The target is a nuclear transport factor 2 family protein from Adhaeribacter.

Target sequence: MKKQRPIWAILLLLTSSCFNLRDPETPKPETVSEWTSPTQPEILIGNFSNAVRSLNVSVYDRCFTSSFRFLPDPATQGASTFLFQNWSVPEERDYFNGLKNKSAGNARNVLELTKTRENFFTPDSLEQFYKYKLQTSQTDTALQSHNFTGQMRLILTRRNTEWKIARWEDSRENQTCWSDLKKYCIAR

Starting minibinder sequence: MARRERITEEVREQIRRFIEEYDEDEEEMVNFLWDLYKNSNIESMAELVREYLRIRREVRRERRRRR

Structure prediction before any mutation:
């Protein structure tokens, strides 16, 4: 008769687990709600800023092209040339994971970006310049500064209707900058 | 001021060869021009892009004539 009942019962138990995962858990939508399809450059920058503020690694990672490269501030590069030699997506991800791991579980950062210049290359590519002020809440005693300032030059490209960051060049102003933060936070 | 050439004929030739192989890919254009800009005595990425676009228009015109 119901020779397949044990199989169906196992499937029902599995579906009950899926139902439980679906119903009472609301914190996961916060990650999804922070991503908006970046059909315009300002939407991409919004996604990036939100990911930095909330330490959302998955949203952060989605902001970059597969050929992304970061170029550090010259002074930071001079102190650590080997570290920044070919800084691409894996290094960017490892740095951001490191920052998250050094932060409290519900920590948030403060990020202010002020666009100072924009040049369109083509309808699907442009450069933007931002002055930034980043305040982090990391608990790592090896990093004494929680305030990072400077200028970032971004080159953005659009592919398949979505804008992403292809290049990020950092420049220090008067104090510690984002390049210094990346140096201290990258695993190993 | 500088004896430094801004955009040399060697650079223009490299651009033309690239366009003939990789025409229409904006990410590849950015990757190529960024590397060229960072490894050369070129003062401005925007200037290099403008020269690229000028050469691309020339190549596209030549292709239309040959069809």
């Amino acid at each position: 008769m119901k020779k397949q009942r044990p199989i169906w019962a196992i499937l029902l138990l599995l579906t009950s687990s899926c139902f439980n995962l679906r119903d009472p858990e609301t914190p996961k939508p916060e990650t999804v709600s922070e991503w908006t399809s970046p059909t315009q450059p300002e939407i991409l920058i919004g996604n990036f800023s939100n990911a930095v503020r909330s330490l959302n690694v998955s949203v952060y990672d989605r902001c970059f092209t597969s050929s992304f490269r970061f170029l550090p501030d010259p002074a930071t590069q001079g102190a650590s040339t080997f570290l920044f030699q070919n800084w691409s997506v894996p290094e960017e991800r490892d740095y951001f994971n490191g920052l998250k791991n050094k932060s409290a579980g519900n920590a948030r950062n403060v990020l202010e970006l002020t666009k100072t210049r924009e040049n369109f290359f083509t309808p699907d590519s442009l450069e933007q310049f931002y002055k930034y002020k980043l305040q982090t809440s990391q608990t790592d005693t090896a990093l004494q500064s929680h305030n990072f300032t400077g200028q970032m030059r971004l080159i953005l490209t659009r592919r398949n209707t979505e804008w992403k960051i292809a290049r990020w060049e950092d420049s220090r102003e008067n104090q510690t900058c984002w390049s210094d933060l990346k140096k201290y936070c990258i695993a190993r | 001021m500088a004896r430094r050439e801004r955009i040399t004929e060697e650079v223009r030739e490299q651009i033309r060869r690239f366009i003939e192989e990789y025409d229409e890919d904006e990410e590849e254009m950015v990757n190529f021009l960024w590397d060229l800009y960072k490894n050369s005595n070129i003062e401005s990425m925007a200037e290099l892009v403008r020269e690229y676009l000028r050469i691309r228009r020339e190549v596209r015109r030549e292709r239309r004539r040959r069809r």

All structures and binding outcomes described here were computed, and none was measured in an experiment.

The first design made the mutation E27R in the binder's second helix. E27 had rested against the target's T65 and R159 and formed a salt bridge with R159. The mutation was predicted to be strongly deleterious, and the starting design remained the baseline. No reliable bound structure emerged. The likely reason was that the charge reversal replaced an attraction to R159 with a repulsion.

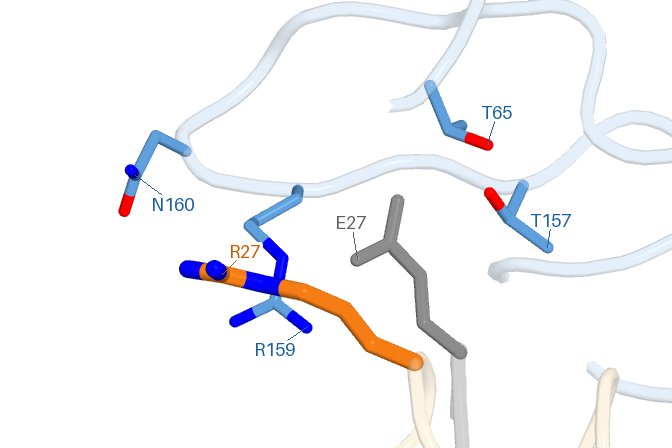
E27R overlaid on the earlier design's pose near target T65, T157 and R159, with the old side chain in gray, the new one in orange and target residues in blue. Here and below, any dashes link polar atoms that lie close in one sampled model; the discussion ignores those that don't recur across predictions.

The second design combined E26R and N31S, both in helix 2. E26 had hydrogen bonded to the target's T122 and S125 and lain against T122 and D124, while N31 had hydrogen bonded to S67 and R167. This binder was predicted to bind far more weakly than the baseline, and it could not be placed on the target with confidence. Arginine cannot accept hydrogen bonds from hydroxyl groups as glutamate does, and serine may have been too short to reach the partners of N31. Either change could have been responsible.

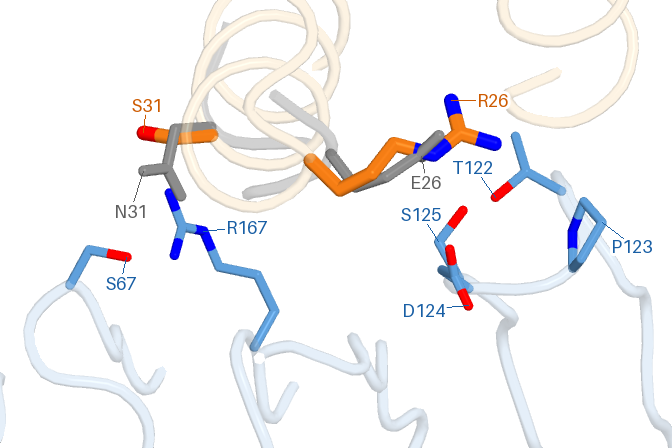
E26R and N31S overlaid on the earlier pose, with target S67, T122, D124, S125 and R167.

Next came V30S in helix 2 with V49M in helix 3. The two valines had sat against the target's strands, V30 on I155 and T157, and V49 on F121. The pair was computed to be highly unfavorable and was dropped. With the binding mode uncertain, the cause could only be inferred: serine put a small polar group on a largely nonpolar patch, and the longer methionine may have crowded F121.

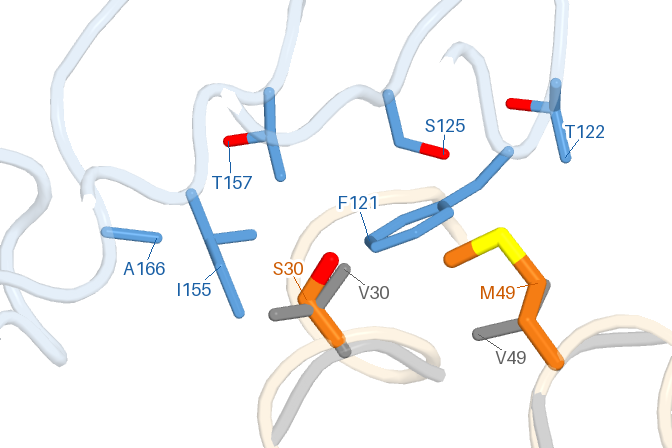
V30S and V49M overlaid on the earlier pose, with target F121, T122, I155 and T157.

E26M then changed only the glutamate that hydrogen bonded to the target's T122 and S125. It was predicted to destabilize the complex severely, so E26 stayed. The model found no convincing placement for this binder. Methionine is about as long as glutamate but a poor hydrogen bond partner, which suggested that the carboxylate mattered more than filling the space, even with the target's acidic D124 nearby.

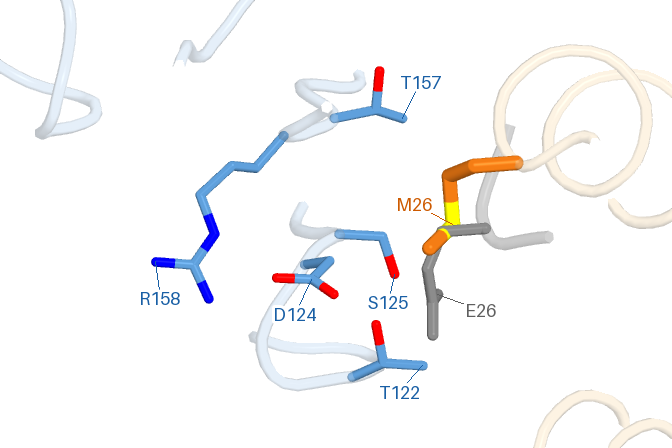
E26M beside target T122, D124 and S125.

The fifth design paired D25Y with E26F. D25, in the loop leading into helix 2, had formed a salt bridge with the target's R159, and E26 had held T122 and S125. The two aromatic residues were predicted to be very harmful and gave no dependable complex. Losing the carboxylate at 26 could have been enough to explain this, as with E26M, so little could be concluded about D25.

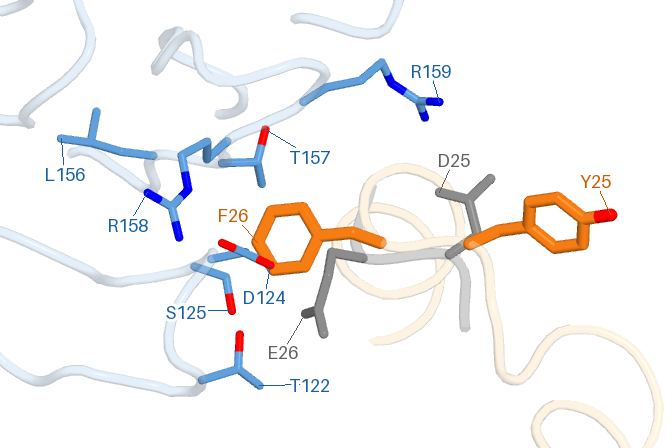
D25Y and E26F overlaid on the earlier pose, with target T122, D124, S125 and R159.

The sixth design made E27Y alone, replacing the glutamate that lay against the target's T65 and paired with R159. Binding was predicted to be much weaker, and the baseline was unchanged. This time the new contacts could be read. Y27 still leaned on T65 and R159 and hydrogen bonded to S66 and S67, including the S67 backbone, while the binder's E28 picked up a salt bridge with R159. These gains apparently did not make up for the lost charge at 27. Together with E27R, the result pointed to a preference for an acid at this exact position, and it showed that an interface can gain hydrogen bonds and still fare worse.

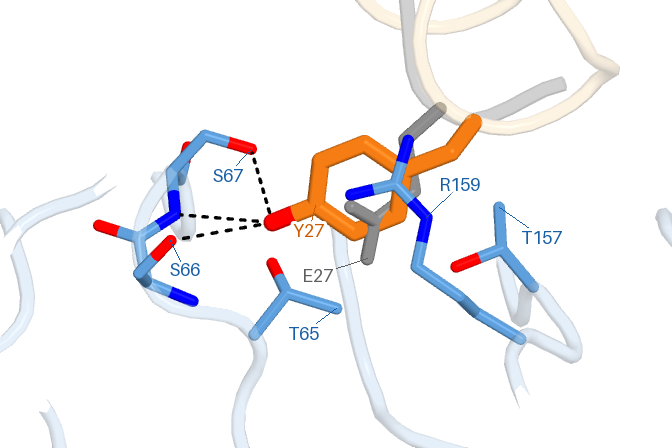
E27Y with target T65, S66, S67 and R159.

E27Y appeared again in the seventh design, with W34Q. Along with the salt bridge from E27 to R159, this altered a helix 2 tryptophan that had covered the target's I155, R167 and E169. The combination was computed to be strongly unfavorable and was set aside. Its position on the target was unresolved. Glutamine offered much less flat, nonpolar surface than tryptophan, but E27Y had already been costly on its own, so the share due to W34Q was unknown.

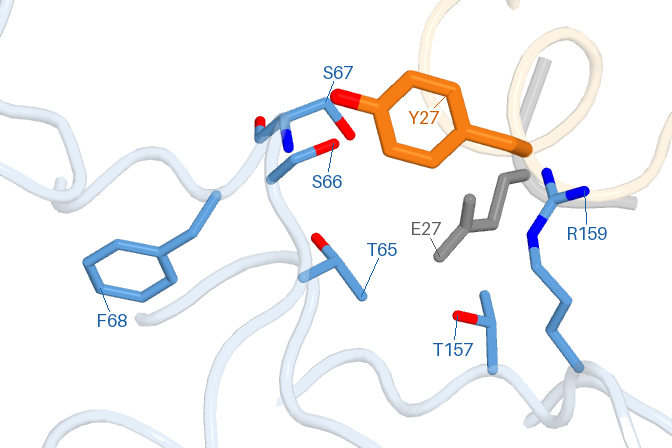
E27Y overlaid on the earlier pose, with target T65, S66, S67 and R159.

The eighth design introduced D25L and E27M, at the two acidic residues that formed salt bridges with the target's R159. A large loss of binding was predicted, and neither mutation was kept. No trustworthy pose was obtained. Two nonpolar side chains probably left the arginine without its charged partners, in line with the other replacements of E27.

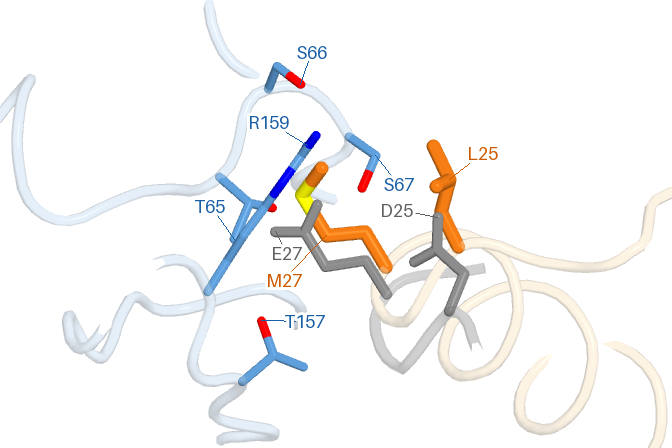
D25L and E27M near target T65, S67 and R159.

N31D and V49W followed. N31 had hydrogen bonded to the target's S67 and R167, and V49 had touched F121. Together they were predicted to destabilize the complex greatly, and the baseline stood. There was no well-defined structure to inspect. An aspartate beside R167 was chemically plausible, so the bulk of tryptophan against F121 was the more obvious suspect, though the two mutations were not separated.

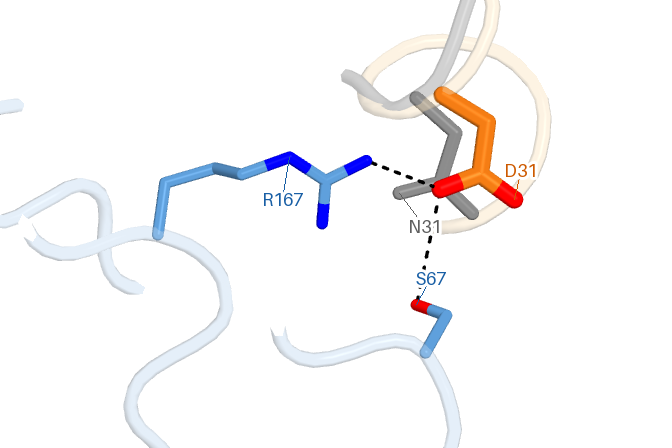
N31D beside target S67 and R167.

The tenth design combined E27S with M45W. E27 had paired with the target's R159, and M45, in helix 3, had nestled against F121 and I155. This design was predicted to be markedly deleterious and was also discarded. The model could not settle on a binding mode. Serine removed the charge at 27 once more, and tryptophan may have been too large for the space beside F121.

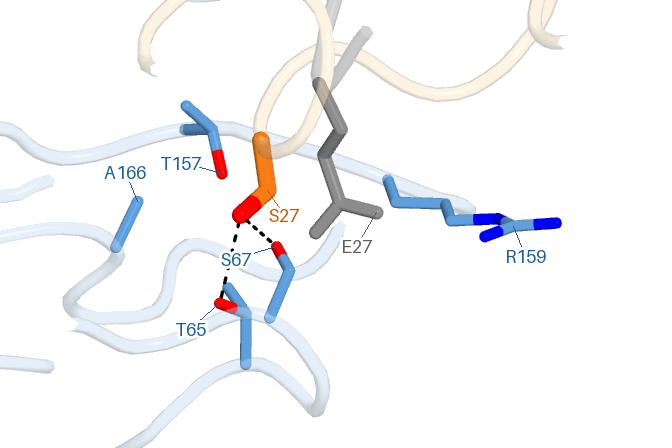
E27S with target T65, S67, T157 and R159.

The eleventh design made A46S in helix 3, where the alanine had only grazed the target's F121 and E127. The mutation was predicted to be beneficial, and this design became the baseline. S46 formed a hydrogen bond with N119 on a target strand. Serine probably suited the site because it added a polar group with little extra bulk, while leaving the binder's main contact residues in place.

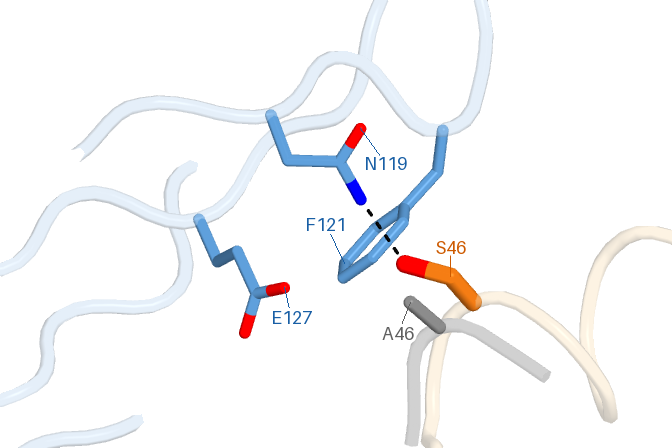
A46S with target N119, F121 and E127.

On that background, W34Y and Y37E were made together in helix 2. W34 had lain across the target's R153, I155, R167 and E169, and Y37 had rested on R153 and hydrogen bonded to it. The resulting binder was predicted to bind more tightly, and both mutations were carried forward. Y34 kept an aromatic ring on I155 and R167 and added a hydrogen bond to E169. E37 formed a salt bridge with R153, although it also came close to the like-charged E169.

Elsewhere, the binder's D35 gained a salt bridge with R167 and N31 settled against the same arginine. The hydrogen bond from S46 to N119 disappeared, as did a contact between the binder's L53 and T122. A better match to the target's charged residues plausibly outweighed these losses, but neither mutation could be credited individually.

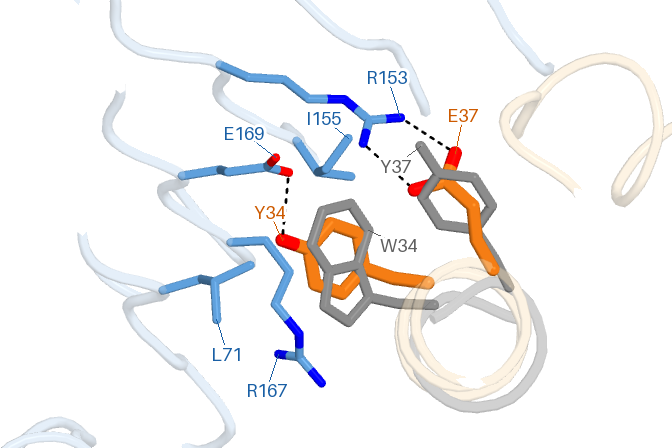
W34Y and Y37E with target R153, I155, R167 and E169.

The thirteenth design made V30M and M45L. In the baseline, V30 touched the target's I155 and T157, and M45 touched F121. The pair was predicted to be neutral and was not adopted. M30 kept the valine's contacts and reached on to F121 and S125, L45 stayed on F121, and the binder's S46 also came against that ring. Both positions seemed to tolerate another aliphatic side chain, at least in combination, but the wider contact brought no predicted gain.

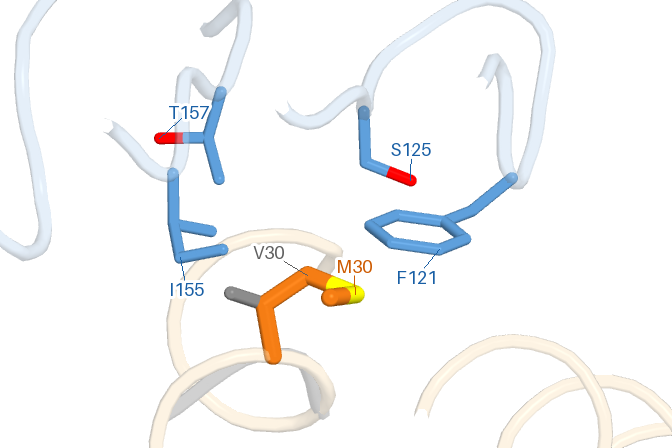
V30M with target F121, S125, I155 and T157.

E21Q and N31V came next. E21, in helix 1, had no persistent contact with the target, whereas N31 hydrogen bonded to S67 and R167 and lay against R167. These mutations were predicted to be harmless but no improvement, so the baseline did not move. Q21 remained out of steady contact. V31 gave up the hydrogen bonds but stayed against R167, and the binder's E26 drew closer to S125. The polar contacts of N31 thus appeared dispensable on this background, perhaps because valine could lie along the nonpolar part of the arginine side chain.

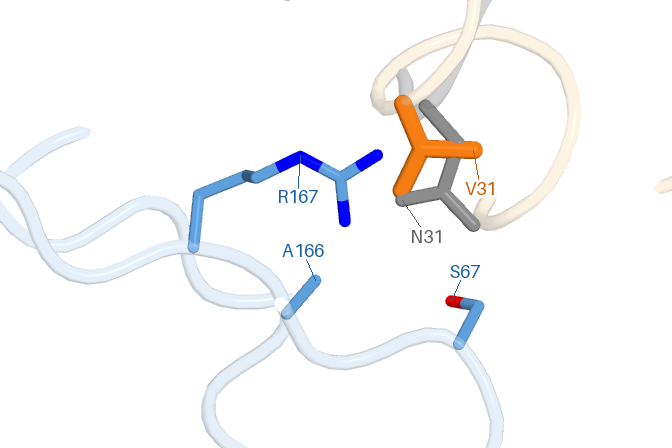
N31V with target S67, A166 and R167.

The fifteenth design paired N31V with E5Q. N31 again started with its hydrogen bonds to the target's S67 and R167, and E5, in a loop near the binder's N terminus, had no lasting target contact. This combination was predicted to be helpful and became the new baseline. V31 rested on R167 as before, and Q5 made no regular contact. The binder's Y34 gained a contact with R153, and E26 no longer had its charge close to that of D124. Those shifts may have helped, but the contacts did not explain why N31V fared better with E5Q than with E21Q, and the gain could not be assigned to either mutation alone.

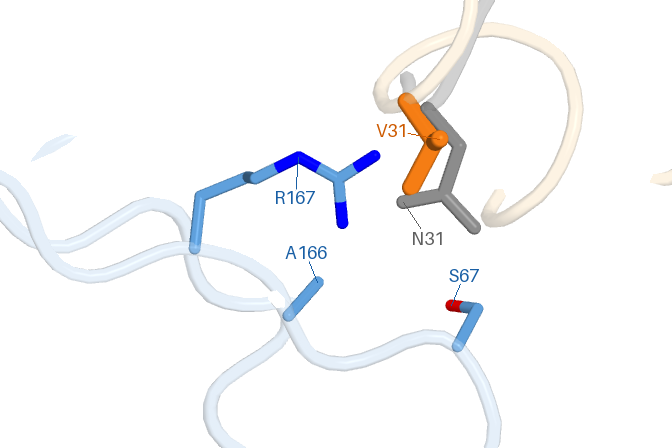
N31V, from the design that also carried E5Q, beside target S67, A166 and R167.

The sixteenth design introduced D35W in helix 2 and V49Y in helix 3. D35 had formed a salt bridge with the target's R167, and V49 had sat against F121. The two were computed to be highly unfavorable, and the baseline was retained. No credible bound arrangement was found. The lost salt bridge, crowding at F121 or both could have been the cause. Every larger residue tried at 49 had accompanied a steep predicted loss, though always alongside another mutation.

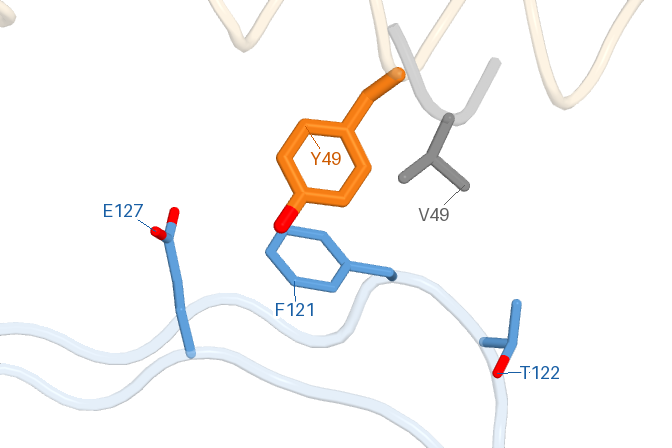
V49Y overlaid on the earlier pose, with target F121, T122 and E127.

The best design overall was the fifteenth, which carried E5Q, N31V, W34Y, Y37E and A46S. It was predicted to bind far more tightly than the starting design, with a confidently modelled interface.

Final sequence: MARRQRITEEVREQIRRFIEEYDEDEEEMVVFLYDLEKNSNIESMSELVREYLRIRREVRRERRRRR

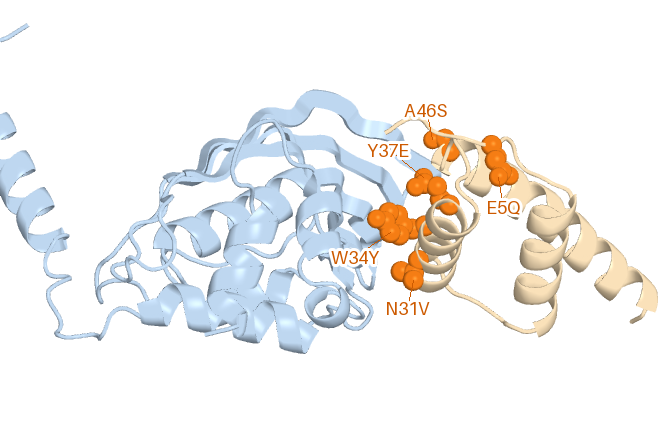
The whole final complex, with the target in pale blue, the binder in pale orange and the side chains that differ from the start as orange spheres.

The predictions favored a binder whose second helix set acidic residues against the target's arginines and hydroxyl groups. The clearest preferences were for glutamate at 26, hydrogen bonded to T122 and S125, and at 27, paired with R159 and finally also hydrogen bonded to T65 and S67. Every design that replaced either was predicted to bind far more weakly, including single mutants. The binder's D25, D35, E37 and K38 completed the charge pattern by pairing with R159, R167, R153 and E169 respectively, though none was tested alone.

Among these charges, the predictions favored moderately sized nonpolar residues: valine or methionine at 30 on the target's I155, methionine or leucine at 45 and valine at 49 on F121, and valine as an option at 31 against R167. Position 34 suited an aromatic ring over I155 and R167, with tyrosine also able to hydrogen bond to E169. Serine at 46 was favorable, although its bond to N119 did not persist. The main thing to avoid was losing the carboxylate at 26 or 27. On weaker evidence from paired mutations, the predictions also disfavored a small polar residue at 30, tryptophan at 35 or 45, and enlarging the valine at 49.